Target, a nuclear transport factor 2 family protein from Prosthecobacter sp.: MKTTPPQVLSDYFAAVNDGRTDDAAACFSADALVHDESHDHQGREVIRAWMEETTLKYHPKVVVTQIQDVGRAFAATGMVSGTFPGSPLQFDYTFTVSGEEISHLSIR

Starting binder, a nanobody (VHH): EVQLVESGGGLVQAGGSLGLSCSASGLTFSDSLTGWYRQAPGKQREFVARITGSGFTSYADTVKGRFTISRDNAKNTVYLQMNSLKPEDTAVYYCSSRTKSDERYWGQGTLVTVSS

Structure prediction before any mutation:
Amino acid sequence: MKTTPPQVLSDYFAAVNDGRTDDAAACFSADALVHDESHDHQGREVIRAWMEETTLKYHPKVVVTQIQDVGRAFAATGMVSGTFPGSPLQFDYTFTVSGEEISHLSIR
Amino acid sequence: EVQLVESGGGLVQAGGSLGLSCSASGLTFSDSLTGWYRQAPGKQREFVARITGSGFTSYADTVKGRFTISRDNAKNTVYLQMNSLKPEDTAVYYCSSRTKSDERYWGQGTLVTVSS
């Protein structure tokens, strides 16, 4: 069954691309978890701080090439450019969304 | 104590327009994530539009181009202008605001009925 991805996912990527860290954090539930590589960031304020540090350090820009409903989650593929070695790189995002809030995000 | 009060609902013909207002006491909309949600009978509550504390707006696909969310900071009021209304827009419309301290408040809702 094909479904339209929740607007909050588009808002998240747009906020990241605009450097709007507070708006990006607002896309997450209060108790959300972000798993980034081998690190976990638990809670909206921890996630906000992580995103602010990442934005300041790397200035990331994400081009989302697809978003797909995979049942209990949404999978997105993004080409991410920034000031990190090997830029641009492809990352795979898996989002769990409830009530127009992201409750879990895995970035691989 | 925080209160959100919606107003402006009513009966309108398809193709018509209606403006909703949400006034707040006990919180400041320029410091919160505020939006409109709607619930039709027998359906789950769905996102309609939101405005961030910084003023950035976003909309559900089903209302883009027809609805506009805005905020008047002096009146501490958020608006939803609804144009080109369709019978499918019939619902109770709720104002909701989430503060930076993660407190979420809901109004009691205002009914919008769009007749064909």

The target's site is largely helical and rich in acidic residues, including Asp11, Asp23, Glu100 and Glu101. The binder's CDR2 loop lies against Gln7, Asp11, Arg20, Asp23 and Glu100, while CDR3 reaches Ala26, Ala30, Arg44 and Glu101. Numbering is sequential along each chain, not by an antibody scheme. All structures and binding outcomes here are model predictions, and experiments might show otherwise.

## Variant 1: S58N

Is S58N predicted to strengthen or weaken binding?

Result: Predicted to weaken it greatly. The binder's Ser58, in CDR2, packs against the target's Gln7 and hydrogen-bonds to Asp11. Asparagine is also polar but longer, and with it the model finds no reliable pose. The extra length may not fit these surroundings. The starting design remains the current lead.

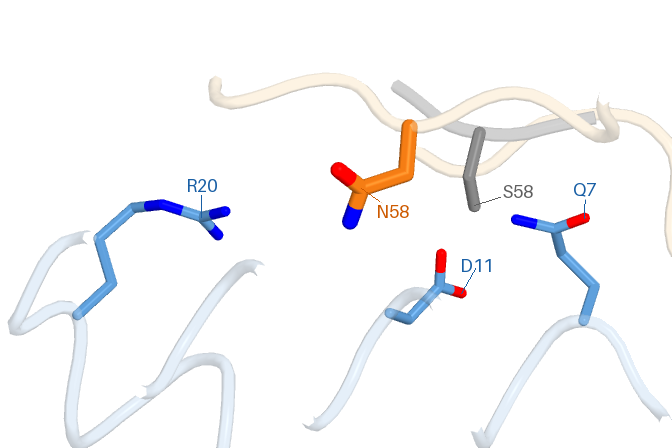
S58N near the target's Gln7, Asp11 and Arg20, with the old side chain gray, the new one orange and target residues blue. Only one of the repeated predictions is pictured each time, with dashes for its possible hydrogen bonds; some don't hold up in repeat predictions, and the text doesn't count them.

## Variant 2: T52Y+S58N+R104H

Claim: T52Y+S58N+R104H and the current lead are predicted to bind about equally. True or false?

Result: False; the variant is predicted to bind better. In the binder's CDR2, Thr52 rests only against the target's Asp23, whereas Tyr52 spans Asp11, Asp23, Ala26 and Cys27 and hydrogen-bonds to Asp11. The binder's Asn58 now hydrogen-bonds to the target's Gln7, Ser10 and Asp11. In CDR3, His104 only grazes the target's Glu101, with which Arg104 formed a salt bridge.

Since S58N alone fares badly, its effect evidently depends on the accompanying edits, though none can be credited individually. All three carry forward.

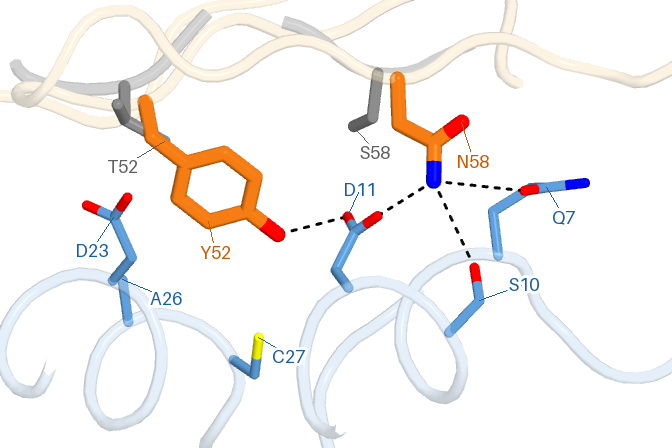
T52Y and S58N with the target's Gln7, Ser10, Asp11, Asp23, Ala26 and Cys27.

## Variant 3: R50S+S54P+N58R

Which direction does predicted affinity move with R50S+S54P+N58R?

Result: Sharply downward. These CDR2 edits remove the side chains behind Arg50's salt bridges to the target's Asp11 and Glu100, Ser54's hydrogen bond to Asp23, and Asn58's polar network. No dependable pose emerges, and any of the losses could be responsible.

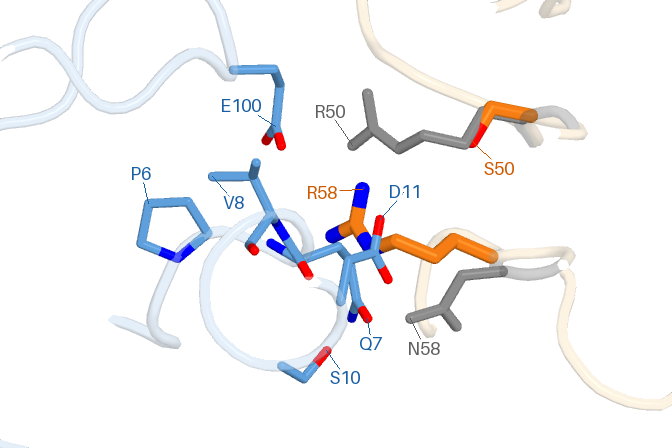
N58R and R50S laid onto the earlier pose, near the target's Gln7, Ser10, Asp11 and Glu100.

## Variant 4: S54E

Does S54E make this a weaker binder in the model?

Result: Yes, much weaker by prediction. The binder's Ser54 hydrogen-bonds to the target's Asp23. Glutamate is longer and cannot normally donate that bond, and its charge may also repel the aspartate. The model cannot place this variant with confidence.

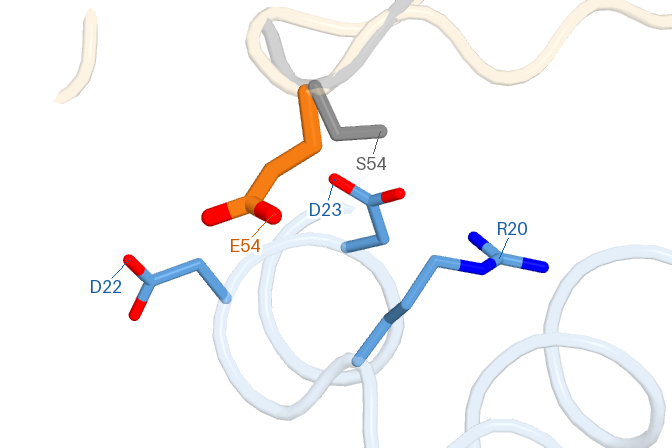
S54E laid onto the earlier pose, beside the target's Arg20, Asp22 and Asp23.

## Variant 5: L33I+Y52N

Claim: L33I+Y52N is predicted to bind better than the current lead. Agree or disagree?

Result: Disagree; predicted binding is far worse, with no settled pose. The binder's Leu33, in CDR1, only brushes the target's Ala26, while Tyr52 covers a broad patch. Losing that ring seems the likelier cause, but the edits are not separated.

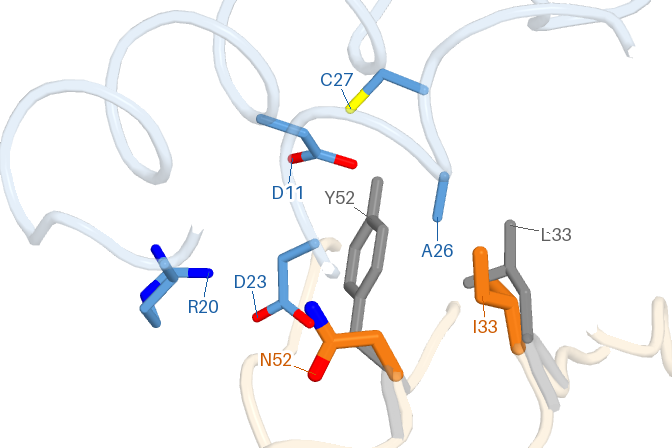
Y52N and L33I laid onto the earlier pose, near the target's Asp11, Asp23, Ala26 and Cys27.

## Variant 6: R50N+Y59H+D102Y

Is R50N+Y59H+D102Y worth pursuing for predicted binding?

Result: No, it is predicted to bind far worse, and in a different pose. The binder's Asn50 lacks arginine's salt bridges and merely skims the target's Arg108. His59 loses Tyr59's faint contact with Gln7. In CDR3, Asp102 paired with the target's Arg44, but Tyr102 packs against Glu37, Tyr58, Phe84 and Phe91 of the target. Removing charged anchors from both loops may free the binder to drift.

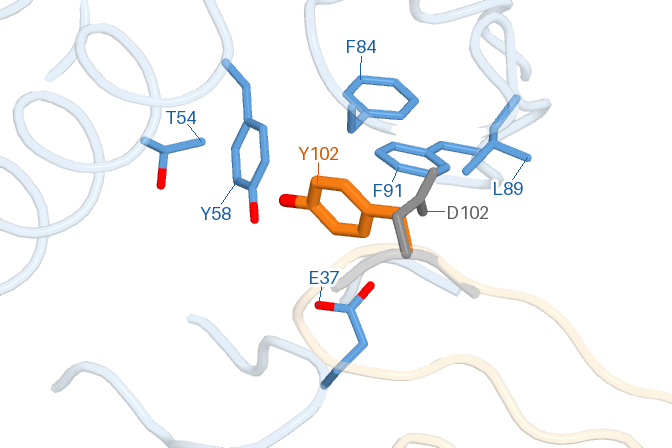
D102Y with the old binder laid onto the new pose, near the target's Glu37, Tyr58, Phe84 and Phe91.

## Variant 7: Y52F+Y59S+R98S

Is Y52F+Y59S+R98S predicted to strengthen or weaken binding?

Result: Predicted to weaken it severely, leaving the pose uncertain. Phe52 lacks the hydroxyl for bonding to the target's Asp11, and Ser59 replaces a residue with little contact. In CDR3, Ser98 gives up the arginine that bonds to the target's Ala26 backbone and pairs with Glu101. The losses at 52 and 98 are both plausible causes.

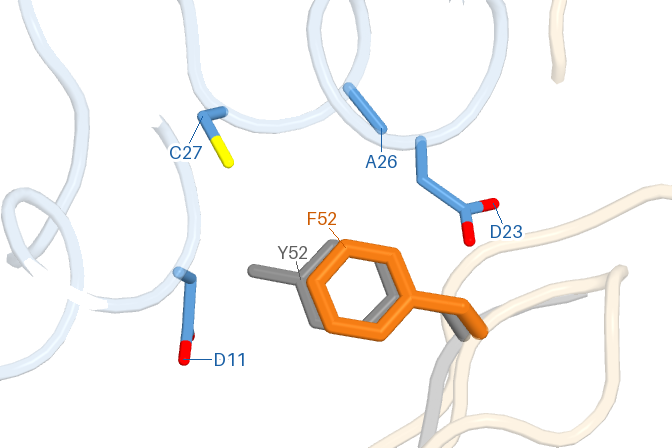
Y52F with the target's Asp11, Asp23, Ala26 and Cys27.

## Variant 8: F56Y+D102Y

Claim: F56Y+D102Y and the current lead are predicted to bind about equally. True or false?

Result: True, about equally in the model. In CDR2, Tyr56 keeps Phe56's packing against the target's Arg20 and adds Asp11 and Ala14. The binder's Tyr102 trades the Arg44 salt bridge for a hydrogen bond to the target's Phe28 backbone, and packs against Ser29, Ala30 and Arg44. The binder's Arg98 also ceases to sit near the like-charged Arg44. Gains and losses may cancel, and the current lead stays.

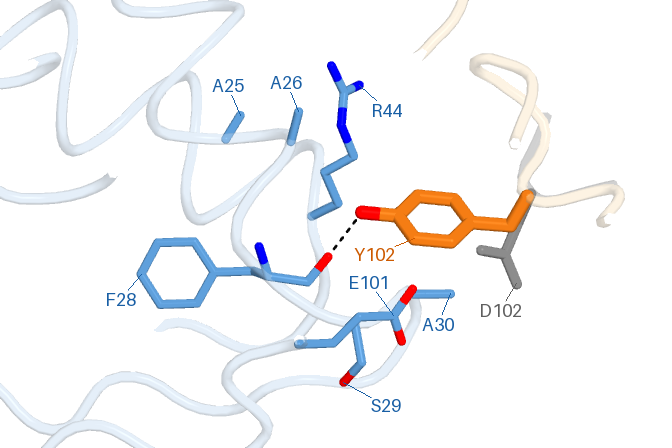
D102Y with the target's Phe28, Ser29, Ala30 and Arg44.

## Variant 9: S54R

Which direction does predicted affinity move with S54R?

Result: Steeply downward, with no trustworthy pose. Arginine could in principle replace serine's hydrogen bond to the target's Asp23 with a salt bridge, yet it fares as poorly as glutamate. With both charges disfavored, the binder's position 54 probably needs a small side chain.

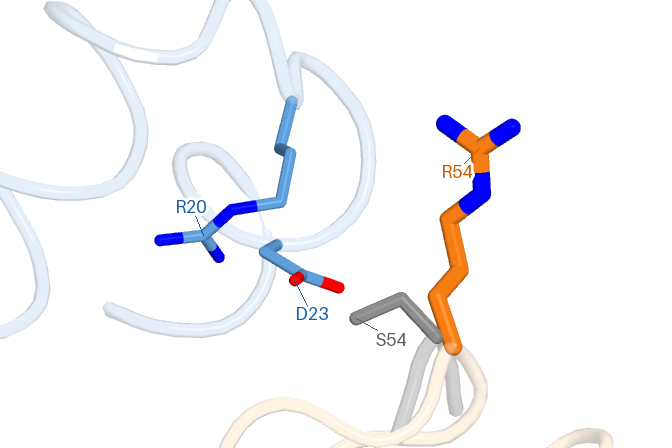
S54R laid onto the earlier pose, beside the target's Arg20 and Asp23.

## Variant 10: F56Y+H104K

Does F56Y+H104K make this a weaker binder in the model?

Result: No, it is predicted to be a stronger one. The binder's Tyr56 again extends its packing from the target's Arg20 to Asp11 and Ala14. Lys104, longer and more reliably positive than histidine, restores a salt bridge to the target's Glu101. Either or both may help, and the pair joins the current lead.

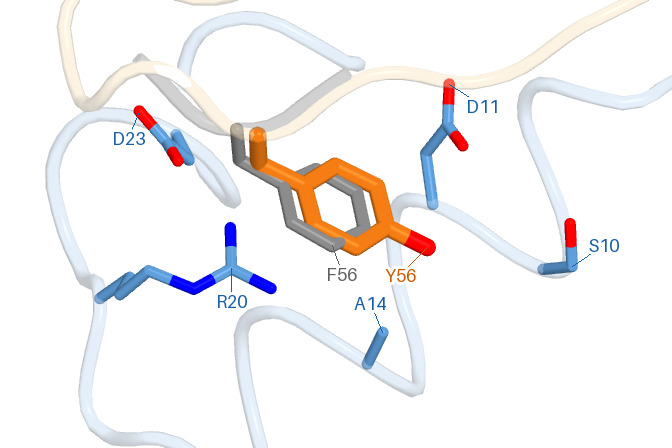
F56Y with the target's Asp11, Ala14 and Arg20.

## Variant 11: D102Y

Claim: D102Y is predicted to bind better than the current lead. Agree or disagree?

Result: Disagree; it is predicted to bind much worse. The binder's Tyr102 makes the same contacts as in variant 8, again giving up the salt bridge to the target's Arg44. This time the binder's Lys104 also loses its bridge to Glu101. The earlier His104 had no such bridge to lose, which may explain the different outcomes.

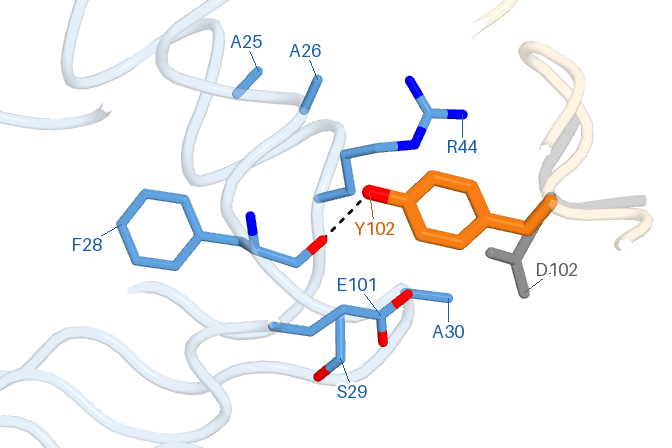
D102Y with the target's Phe28, Ala30, Arg44 and Glu101.

## Variant 12: Y52D+G53A+Y59L

Is Y52D+G53A+Y59L worth pursuing for predicted binding?

Result: No, predicted binding is far poorer and no clear pose is found. The binder's Gly53 and Tyr59 make only glancing contacts, with the target's Asp23 and Gln7 respectively. Asp52 is the chief suspect, since it removes the ring and brings negative charge near the target's Asp11 and Asp23.

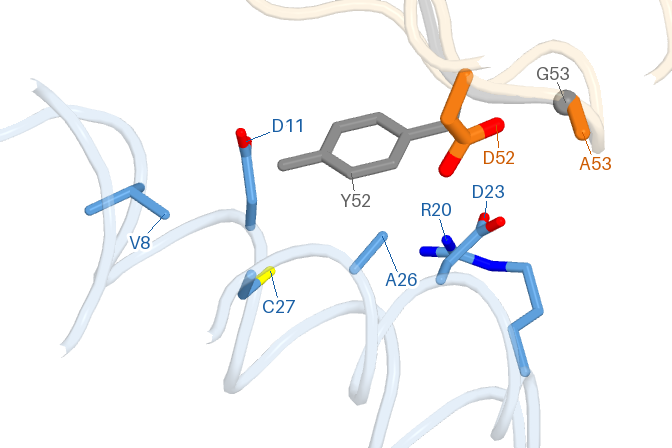
Y52D and G53A laid onto the earlier pose, near the target's Asp11, Asp23, Ala26 and Cys27.

## Variant 13: L33R+Y52I

Is L33R+Y52I predicted to strengthen or weaken binding?

Result: Predicted to weaken it greatly, with no convincing pose. The binder's Ile52 is hydrophobic but lacks tyrosine's reach and its hydroxyl for the target's Asp11. Arg33 adds length and charge where leucine scarcely met the target's Ala26. Either edit could be to blame.

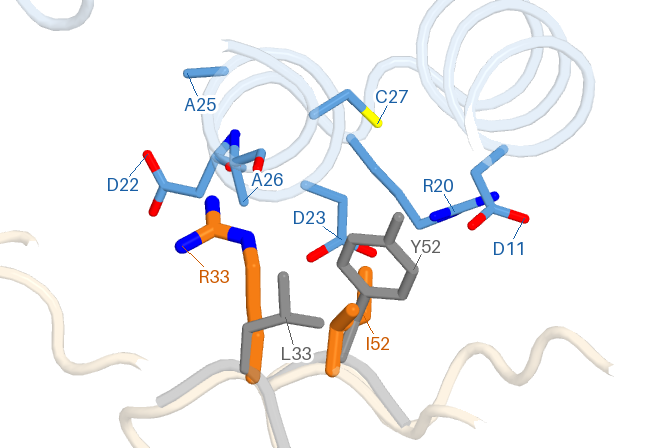
Y52I and L33R laid onto the earlier pose, near the target's Asp11, Asp23, Ala26 and Cys27.

## Variant 14: N58L+K100S

Claim: N58L+K100S and the current lead are predicted to bind about equally. True or false?

Result: False; the variant is predicted to bind far worse, and its placement is unreliable. Leucine resembles Asn58 in size, but its side chain cannot hydrogen-bond to the target's Gln7, Ser10 or Asp11. In CDR3, Ser100 cannot keep Lys100's salt bridge to the target's Asp22. Both polar losses may contribute.

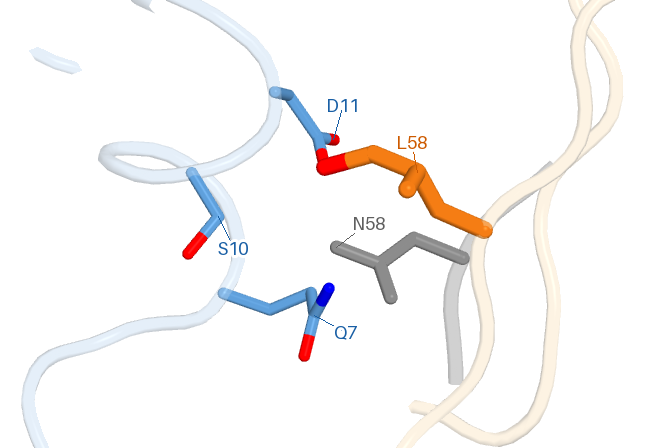
N58L with the target's Gln7, Ser10 and Asp11.

## Variant 15: G53T

Which direction does predicted affinity move with G53T?

Result: Upward. The binder's position 53 only grazes the target's Asp23 before and after, so the contacts do not explain the gain. Threonine might stiffen CDR2, since glycine allows more backbone freedom. The edit carries forward.

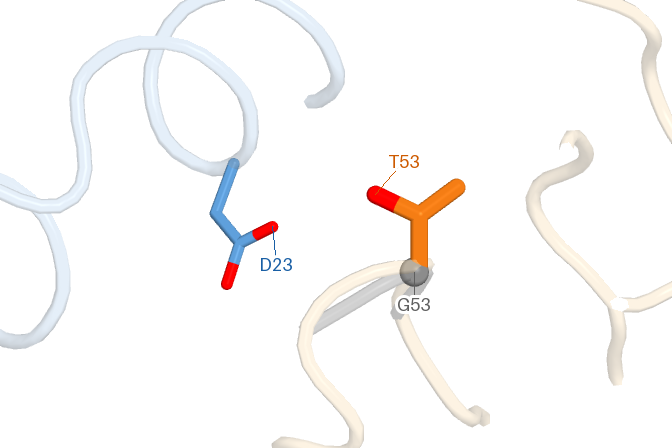
G53T beside the target's Asp23.

## Variant 16: R98Q

Does R98Q make this a weaker binder in the model?

Result: Yes, it is predicted to be much weaker. The binder's Arg98 bonds to the target's Ala26 backbone and pairs with Glu101, despite lying near the positive Arg44. Shorter, neutral Gln98 hardly reaches any of them. Elsewhere, the binder's Lys100 gains a salt bridge to the target's Asp22, and Asp102 no longer sits near the like-charged Glu101. These changes apparently do not make up for losing arginine's bonds.

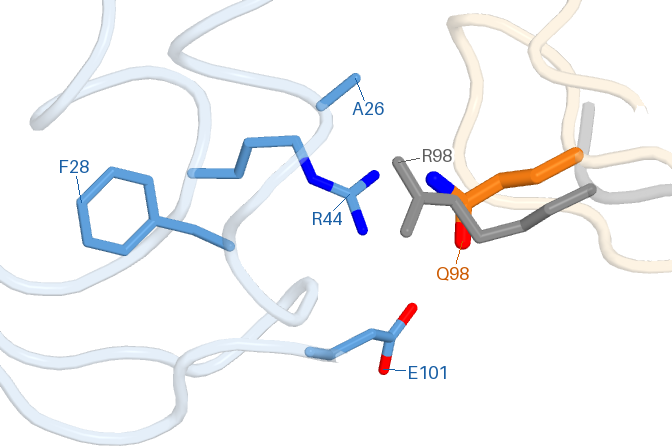
R98Q with the target's Ala26, Phe28, Arg44 and Glu101.

## Variant 17: Y52F+R98P

Claim: Y52F+R98P is predicted to bind better than the current lead. Agree or disagree?

Result: Disagree; predicted binding is far worse, with no firm pose. The binder again loses Tyr52's hydroxyl and Arg98's bonding side chain, and proline may also distort CDR3. Because replacing Arg98 alone is costly, the hydroxyl's own worth remains unresolved.

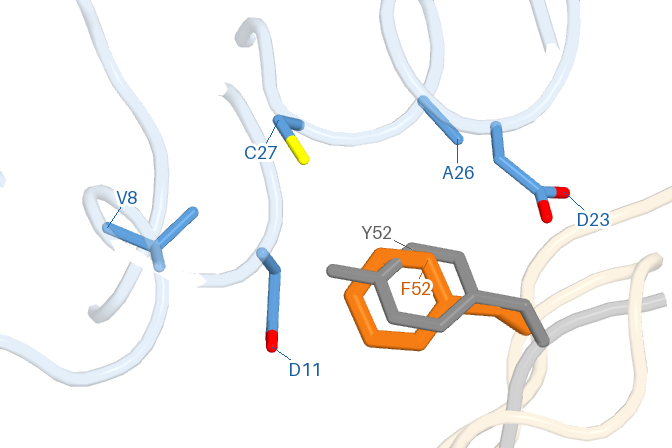
Y52F with the target's Val8, Asp11, Asp23, Ala26 and Cys27.

## What this target wants

The best design is variant 15, which differs from the start by T52Y+G53T+F56Y+S58N+R104K. It is predicted to bind far better than the start, and its interface is modelled with confidence.

Final sequence: EVQLVESGGGLVQAGGSLGLSCSASGLTFSDSLTGWYRQAPGKQREFVARIYTSGYTNYADTVKGRFTISRDNAKNTVYLQMNSLKPEDTAVYYCSSRTKSDEKYWGQGTLVTVSS

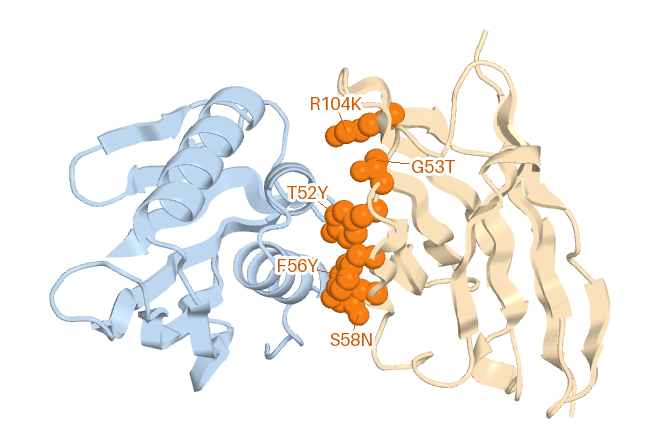
The final complex, with the target pale blue, the binder pale orange and side chains that differ from the start as orange spheres.

The predictions favor a CDR2 gathered around the target's Asp11. The binder's Arg50 pairs with Asp11 and Glu100, Tyr52 and Tyr56 supply broad aromatic packing, and Asn58 adds hydrogen bonds, though it is disfavored as a lone edit to the start. Position 54 favors a small hydrogen-bond donor facing the target's Asp23, and position 53 favors threonine over glycine. From the binder's framework, Phe47 packs against the target's Gln7 and Glu100, and Asp61 hydrogen-bonds to Gln7.

In CDR3, the predictions favor complementary charges: Arg98 and Lys104 for the target's Glu101, and Asp102 for its Arg44. They argue against long, charged side chains at 54, removing the arginine at 98, and tyrosine at 102 alongside Lys104. Every variant that replaces Arg50, Tyr52 or Asn58 also fares badly, always with other edits present, so the predictions favor keeping them while leaving their individual contributions uncertain.